Substitutions in a CD44 minibinder

The target is CD44 antigen.

Target sequence: MTGSMVTDKRLKDLNITCRYGGVFHVEKNGRYSISRTEAADLCKAFNSTLPTMAQMEKALSIGFETCRYGFIEGHVVIPRIHPNSICAANNTGVYILTSNTSQYDTYCFNASAPPEEDCTSVTQLPNAFEGPITIMT

Starting binder sequence: QRFRFSANSGLSRKEIVEEFIEELEFLLENAGDSQLRGHIKMLLKAVRSGKLNKEELEDAGDLVEFLQMQFEEEQERRRSQ

Backbone model:
């Protein structure tokens, strides 16, 4: 059985995290490459929407943090629990980046997800962009 | 991109750190936005400390790439004014 863990890193893939209160992080091709318009469409492909600040704050409160900037509704943020000098310049909380004209990752909110940490797989959905989509948990 | 940390880079840890420092110093000398400058300063301090583990160096590489993109957009805005 060949379960190569490296195969997904070379594909043009969407990578997602576990959900925390329905909130999760999505990155495209391992780099900051999603526009705000694309972000909304990507979340829609996961039967999801951009999180509100309140939804992101709830996810933070139950353990969600990343070291990547991503869209939520109205903002670009990083959720931080533990101070880290290379993540959000050592800030904690839902840190807000004031520039939002660039490309980032995105966060998504799935209202049907379990209320706490959920690290199960999600169903792959029709691709709004050409190319394969691989979902990792 | 040349500053993205990767197991396939062929650079030693020391060489990677030196490349990050050189790029961050350039960005800091030329960036105007205060939040961008704040991120550059904090990352530069962290890289210069010599205390980043392998995962943190990978995160640092992703952040350098991000800061480069933010910087390029700042420069494009300056040219458009």
């Amino acid at each position: 059985m060949t379960g190569s863990m490296v195969t997904d890193k070379r594909l043009k893939d969407l990578n997602i995290t576990c959900r925390y209160g329905g909130v999760f992080h999505v990155e495209k091709n391992g780099r900051y490459s999603i526009s705000r318009t694309e972000a909304a469409d990507l979340c829609k492909a996961f039967n999801s929407t951009l999180p509100t600040m309140a939804q992101m704050e709830k996810a933070l409160s139950i353990g969600f943090e990343t070291c990547r900037y991503g869209f939520i509704e109205g903002h670009v943020v990083i959720p931080r629990i533990h101070p880290n000098s290379i993540c959000a310049a050592n800030n904690t909380g839902v840190y807000i980046l004031t520039s939002n004209t660039s490309q980032y990752d995105t966060y998504c909110f799935n209202a049907s997800a379990p209320p706490e940490e959920d690290c199960t797989s999600v169903t792959q959905l029709p691709n709004a962009f050409e190319g394969p989509i691989t979902i990792m948990t | 991109q040349r500053f993205r940390f990767s197991a396939n880079s062929g650079l030693s840890r020391k060489e990677i750190v030196e490349e990050f420092i050189e790029e961050l110093e350039f960005l800091l000398e030329n960036a105007g936005d205060s939040q961008l400058r704040g991120h550059i300063k904090m990352l530069l301090k962290a890289v210069r400390s010599g205390k980043l583990n392998k995962e943190e160096l990978e995160d640092a590489g992703d952040l350098v790439e991000f800061l480069q993109m933010q910087f390029e957009e700042e420069q494009e805005r300056r040219r458009s004014q």

All structures and binding outcomes here come from computed predictions of the interface, not from measurements.

Mutant 1. Glu56Ser and Glu73Thr shorten two side chains on binder helix 4. Glu56 rests against CD44 Ile86, and Glu73 hydrogen-bonds to CD44 Ser102. The pair is computed to be neutral, so the starting sequence remains the working design. The pose shifts, with Ser56 only grazing Ile86 and Thr73 grazing target Thr101 and Ser102. Neither glutamate appears essential.

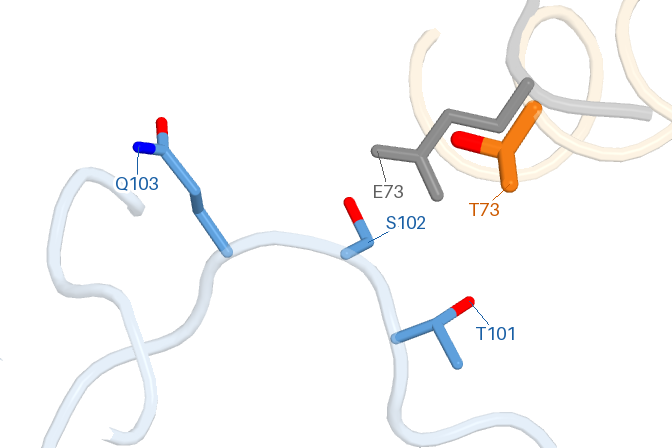
Glu73Thr beside CD44 Thr101, Ser102 and Gln103, with the old side chain gray, the new one orange and target residues blue. In every panel, a dashed line is a polar contact in that particular model; the text goes by what most predictions agree on, which may be fewer bonds.

Mutant 2. Phe66Tyr adds a hydroxyl to a ring lying among CD44 Tyr32, Tyr69 and Tyr104, while Glu73Met replaces the partner of target Ser102. The mutant is predicted to bind far more weakly and is dropped. It cannot be placed reliably on CD44, so no contacts are available to explain the loss.

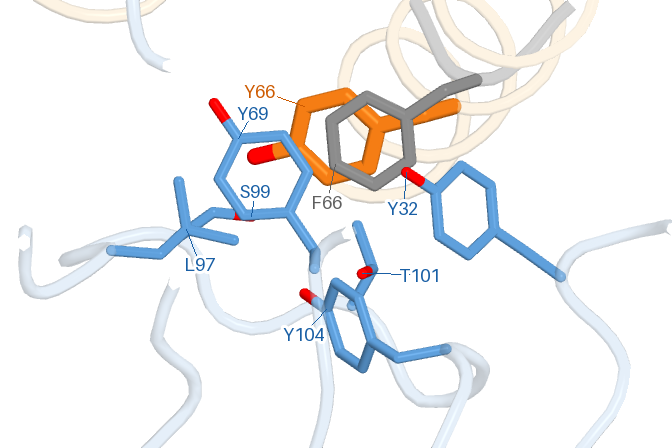
Phe66Tyr among CD44 Tyr32, Tyr69, Leu97 and Tyr104.

Mutant 3. Ala46Leu enlarges a helix 3 residue that skims CD44 Ser85 and Ile86, and Phe66Leu and Glu73Leu replace the residues facing the target's tyrosines and Ser102. The set is computed to be strongly unfavorable, and its docking is uncertain. Leucine may fill the tyrosine cluster less well than a flat ring, but any of the three substitutions could be responsible.

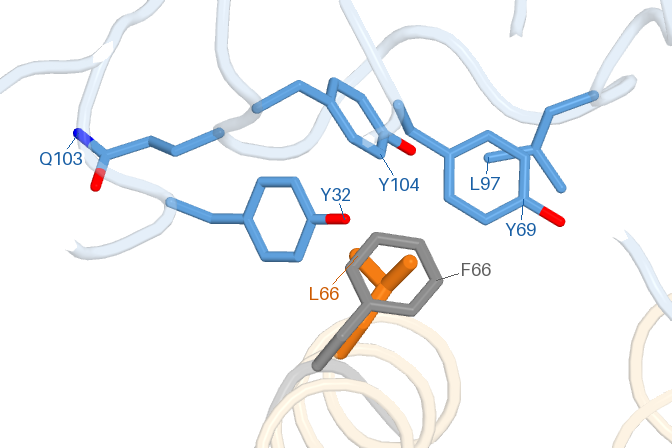
Phe66Leu with CD44 Tyr32, Tyr69, Leu97 and Tyr104.

Mutant 4. Leu52Phe changes a loop residue with no lasting target contact, Glu56Arg reverses the charge beside CD44 Ile86, and Phe66Tyr alters the ring in the tyrosine cluster. This mutant greatly underperforms in silico. No dependable binding mode emerges. Sharing Phe66Tyr with mutant 2 casts suspicion on the hydroxyl without isolating it.

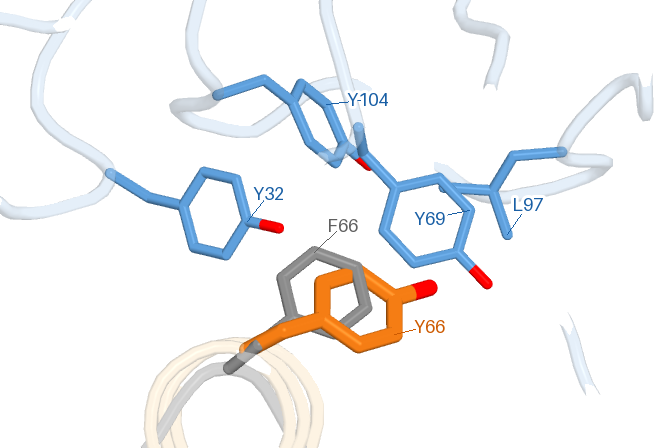
Phe66Tyr facing CD44 Tyr32, Tyr69, Leu97 and Tyr104.

Mutant 5. Arg4Tyr replaces a helix 1 residue that brushes CD44 Arg31, and Ala46Ser adds a hydroxyl near target Ser85 and Ile86. Together they are predicted to stabilize the complex, and both enter the working design. Ser46 hydrogen-bonds to Ser85, while Tyr4 makes no persistent contact. The gain may come from the new bond, from removing a positive charge near Arg31, or from both.

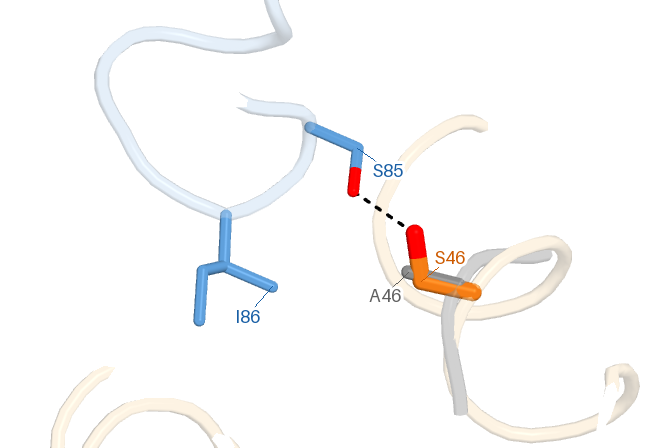
Ala46Ser next to CD44 Ser85 and Ile86.

Mutant 6. His39Leu, Leu63Glu and Gln70Glu span helices 3 and 4. His39 hydrogen-bonds to CD44 Tyr69 and lies against that ring, Ala89 and Tyr95; Leu63 touches target Ile86; Gln70 bonds to target Ser99. The mutant is predicted to bind more tightly and becomes the working design. Leu39 settles against CD44 Ala88 and Tyr95, and Glu63 only skims Tyr69 and Ile86. Glu70 bonds to both Ser99 and Tyr104 of CD44. Binder Met69 gains contact with target Tyr32, while binder Met42 loses target Asn90. A nonpolar fit at 39 and a carboxylate accepting bonds from two hydroxyls are both plausible contributors.

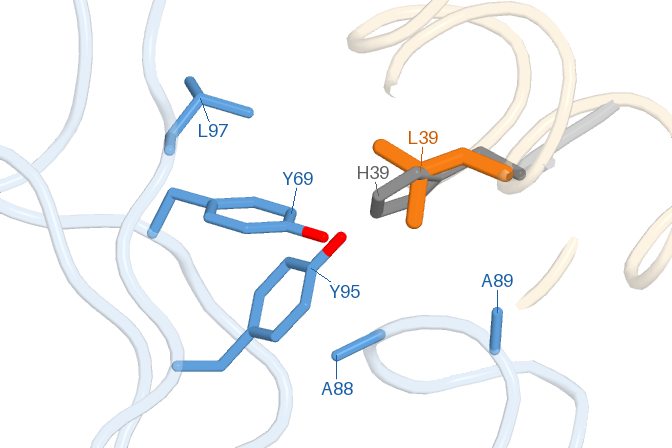
His39Leu with CD44 Tyr69, Ala88, Ala89 and Tyr95.

Mutant 7. Gly38Tyr and Leu43Tyr put two rings on helix 3, where Gly38 just reaches CD44 Ala89 and Leu43 leans on Ile86. The pair is computed to be unfavorable and is not kept. Tyr38 meets Ala89 and bonds to target Asn91; Tyr43 meets target Ser85 and Ile86 and bonds to the Ala88 backbone. However, binder Gln35, Leu39 and Met42 lose packing against Tyr95, Ala88 and Ser85, respectively. The bulky rings probably make their contacts at their neighbors' expense.

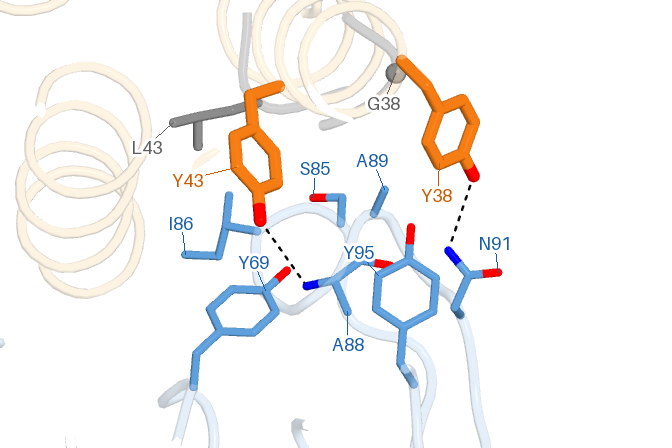
Leu43Tyr and Gly38Tyr along CD44 Ser85, Ile86, Ala88, Ala89 and Asn91.

Mutant 8. Leu39Arg puts a charge where leucine meets CD44 Ala88 and Tyr95, and Glu63Asp shortens a residue lightly touching target Tyr69 and Ile86. They are predicted to destabilize the complex severely. The pose is unresolved, though a long, charged arginine would plausibly fit poorly in a site that accommodates histidine or leucine.

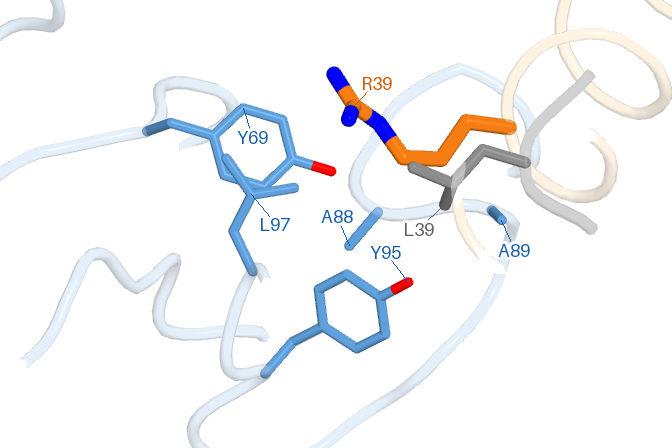
Leu39Arg near CD44 Tyr69, Ala88, Ala89 and Tyr95.

Mutant 9. Leu43Phe changes a contact with CD44 Ile86, Ser46Lys replaces the partner of target Ser85, and Glu70Phe replaces the partner of target Ser99 and Tyr104. The mutant underperforms in silico by a wide margin. Phe43 and Lys46 both lie against Ile86, and Phe70 against Ser99. This packing apparently cannot make up for the hydrogen bonds lost at 46 and 70.

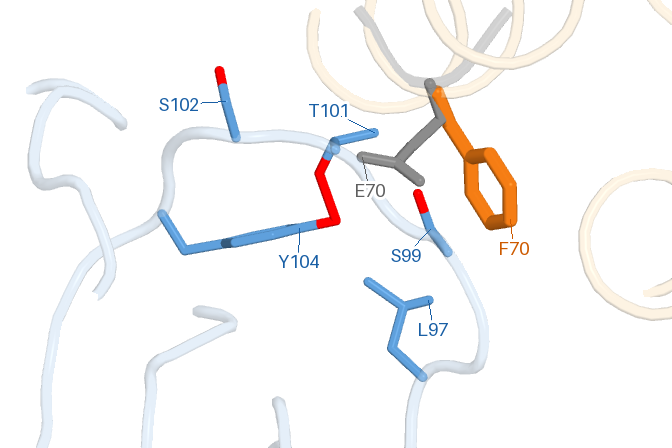
Glu70Phe beside CD44 Leu97, Ser99 and Tyr104.

Mutant 10. Asp33Ala trims a loop residue grazing CD44 Thr98, Phe66Tyr revisits the tyrosine cluster, and Glu70Gln restores the amide where glutamate bonds to target Ser99 and Tyr104. Binding is predicted to be much weaker. Tyr66 keeps the same neighbors, Gln70 bonds only to Tyr104, and Ala33 has no stable contact. The cost of burying a hydroxyl and the lost Ser99 bond may both matter, although the contacts change little for so large a drop.

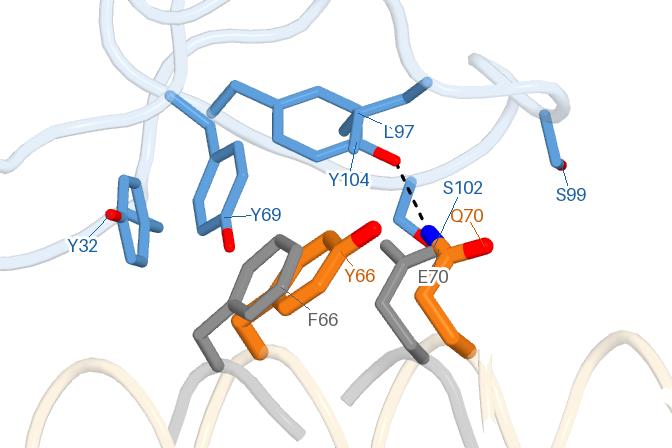
Phe66Tyr and Glu70Gln with CD44 Tyr32, Tyr69, Ser99 and Tyr104.

Mutant 11. Gln35Tyr comes with Leu43Tyr and Met69Leu. Gln35 hydrogen-bonds to CD44 Tyr95 and Thr98 and to the backbone of Ile96 and Thr98. Leu43 touches target Ile86, and Met69 touches target Tyr32 and Gln103. The combination is computed to be highly unfavorable. No trustworthy pose results, but tyrosine is unlikely to reproduce the bonding of an amide that both donates and accepts through separate atoms.

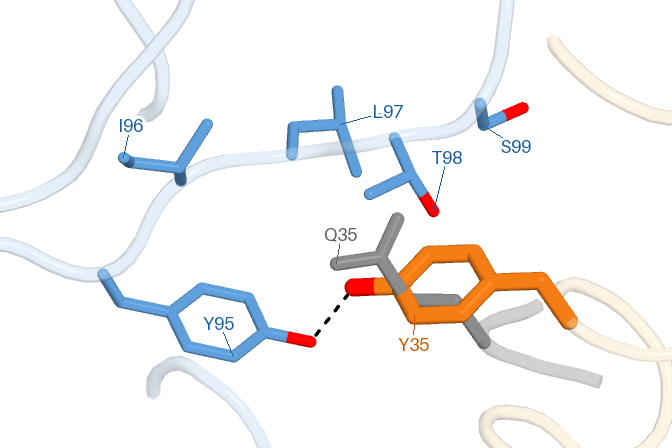
Gln35Tyr along CD44 Tyr95 to Ser99.

Mutant 12. Gln35His replaces the same hydrogen-bonding amide, and Glu73Tyr replaces a glutamate now bonded to CD44 Thr101. The mutant is predicted to bind far more weakly. Tyr73 retains the Thr101 bond, whereas His35 bonds only to target Tyr95, and binder Leu39 loses its contacts with Ala88 and Tyr95. The broken network around position 35 is the likelier cause.

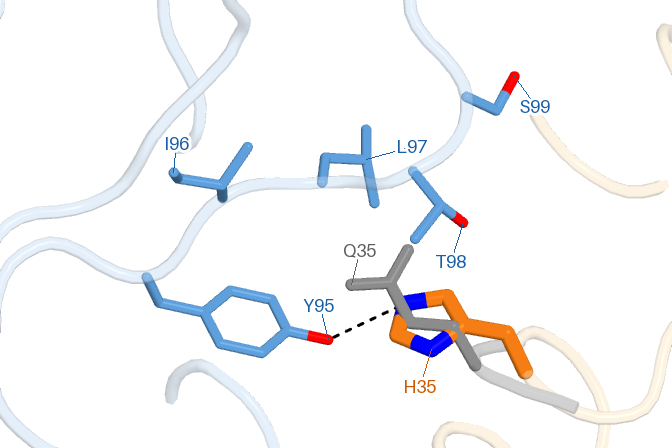
Gln35His beside CD44 Tyr95, Ile96, Leu97 and Thr98.

Mutant 13. Met69Gln makes the residue against CD44 Tyr32 and Gln103 polar, and Glu70Leu makes the partner of target Ser99 and Tyr104 nonpolar. The pair underperforms in silico. Gln69 bonds to target Ser102 and the Gln103 backbone, and Leu70 contacts target Leu97. These gains seem too small to offset losing the Glu70 bonds, the Met69 packing and the salt bridge from binder Asp62 to CD44 Arg68.

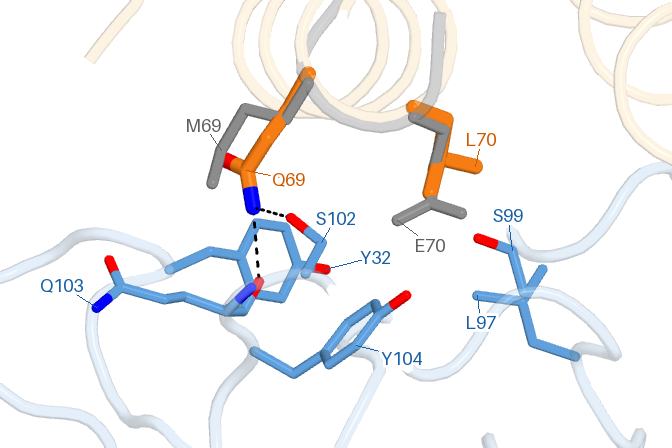
Glu70Leu and Met69Gln with CD44 Tyr32, Leu97, Ser102, Gln103 and Tyr104.

Mutant 14. Leu43Tyr enlarges the residue on CD44 Ile86, Glu70Asp shortens the acid bonded to target Ser99 and Tyr104, and Arg77Gly removes a side chain brushing Ser99. They are predicted to destabilize the complex greatly, leaving mutant 6 as the working design. In a shifted pose, Tyr43 meets target Ser85 and Ile86, and Asp70 hardly reaches Ser99. Charge alone seems insufficient at 70, though the added ring or a helix-loosening glycine could also contribute.

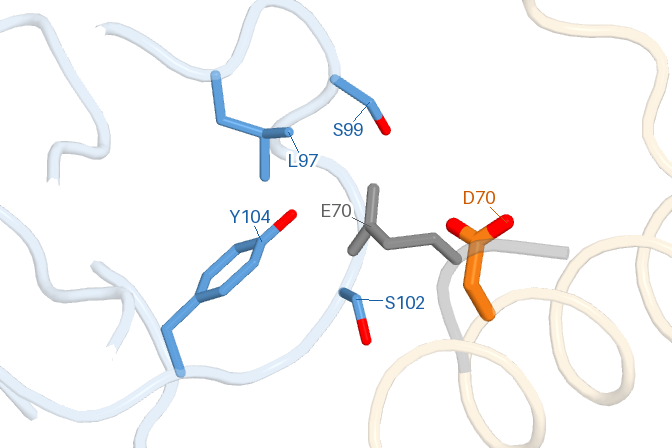
Glu70Asp near CD44 Leu97, Ser99, Ser102 and Tyr104.

Mutant 15. Leu36Ile alters a helix 3 residue with no regular target contact, and Glu56Asp shortens the acid against CD44 Ile86. The mutant outperforms the working design in silico, and both substitutions are carried forward. Ile36 lightly touches target Leu97, and Asp56 stays on Ile86. Binder Asp59 and Glu63 now sit against CD44 Cys67 and Tyr69, respectively, suggesting an indirect benefit from better seating of helix 4.

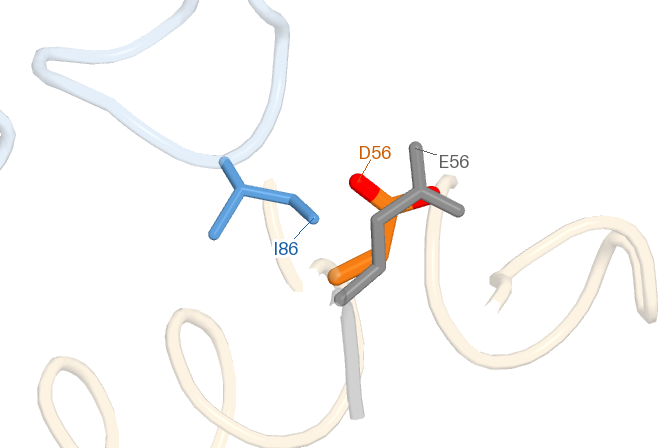
Glu56Asp beside CD44 Ile86.

Mutant 16. Leu27Ile changes a helix 2 residue without sustained target contact. Met42Val and Met69Asn replace methionines, the first lying on CD44 Ser85 and Ala89 and the second on CD44 Tyr32 and Gln103. Predicted binding is about unchanged, and the working design stays. Val42 keeps both partners, while Asn69 makes only glancing contacts. Binder Glu65 may compensate, gaining contact with target Arg31 and Tyr32 and a bond to the Tyr32 backbone.

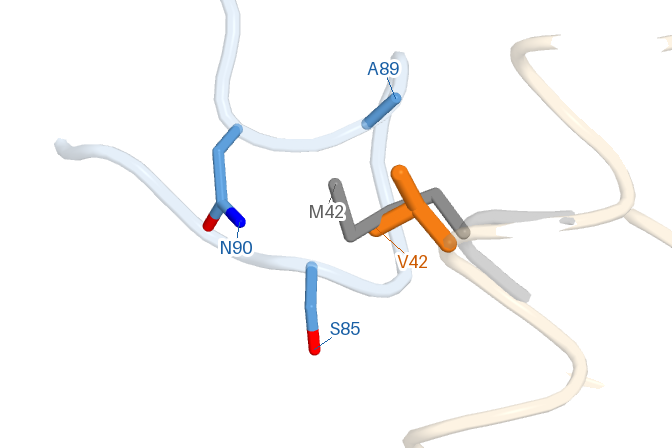
Met42Val with CD44 Ser85, Ala89 and Asn90.

The best design overall is mutant 15, which has a confidently modelled interface and is predicted to bind far more tightly than the start. It carries Arg4Tyr, Leu36Ile, His39Leu, Ala46Ser, Glu56Asp, Leu63Glu and Gln70Glu.

Final binder sequence: QRFYFSANSGLSRKEIVEEFIEELEFLLENAGDSQIRGLIKMLLKSVRSGKLNKEDLEDAGDEVEFLQMEFEEEQERRRSQ

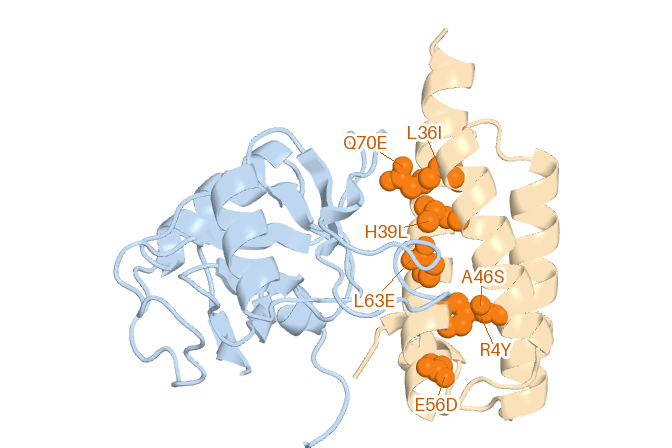
The final complex, with CD44 pale blue, the binder pale orange and side chains that differ from the start as orange spheres.

The predictions favor a binder that meets CD44 through helices 3 and 4, although no substitution is tested alone. On helix 3, they favor glutamine at 35 to bond with the target's Tyr95 to Thr98 stretch, leucine at 39 against Ala88 and Tyr95, leucine at 43 on Ile86, and a small hydroxyl at 46 for Ser85. On helix 4, they favor phenylalanine at 66 among the target's tyrosines and glutamate at 70, long enough to reach Ser99 and Tyr104. In the final model, binder Asp62 and Glu65 form salt bridges with CD44 Arg68 and Arg31, and binder Glu63 bonds to CD44 Tyr69.

Binder positions 42, 56, 69 and 73 appear to tolerate some shorter side chains. The predictions argue against replacing Gln35, Phe66 or Glu70, even with close relatives, and against arginine at 39 or aromatic bulk at 43, since every mutant containing such a substitution underperforms in silico.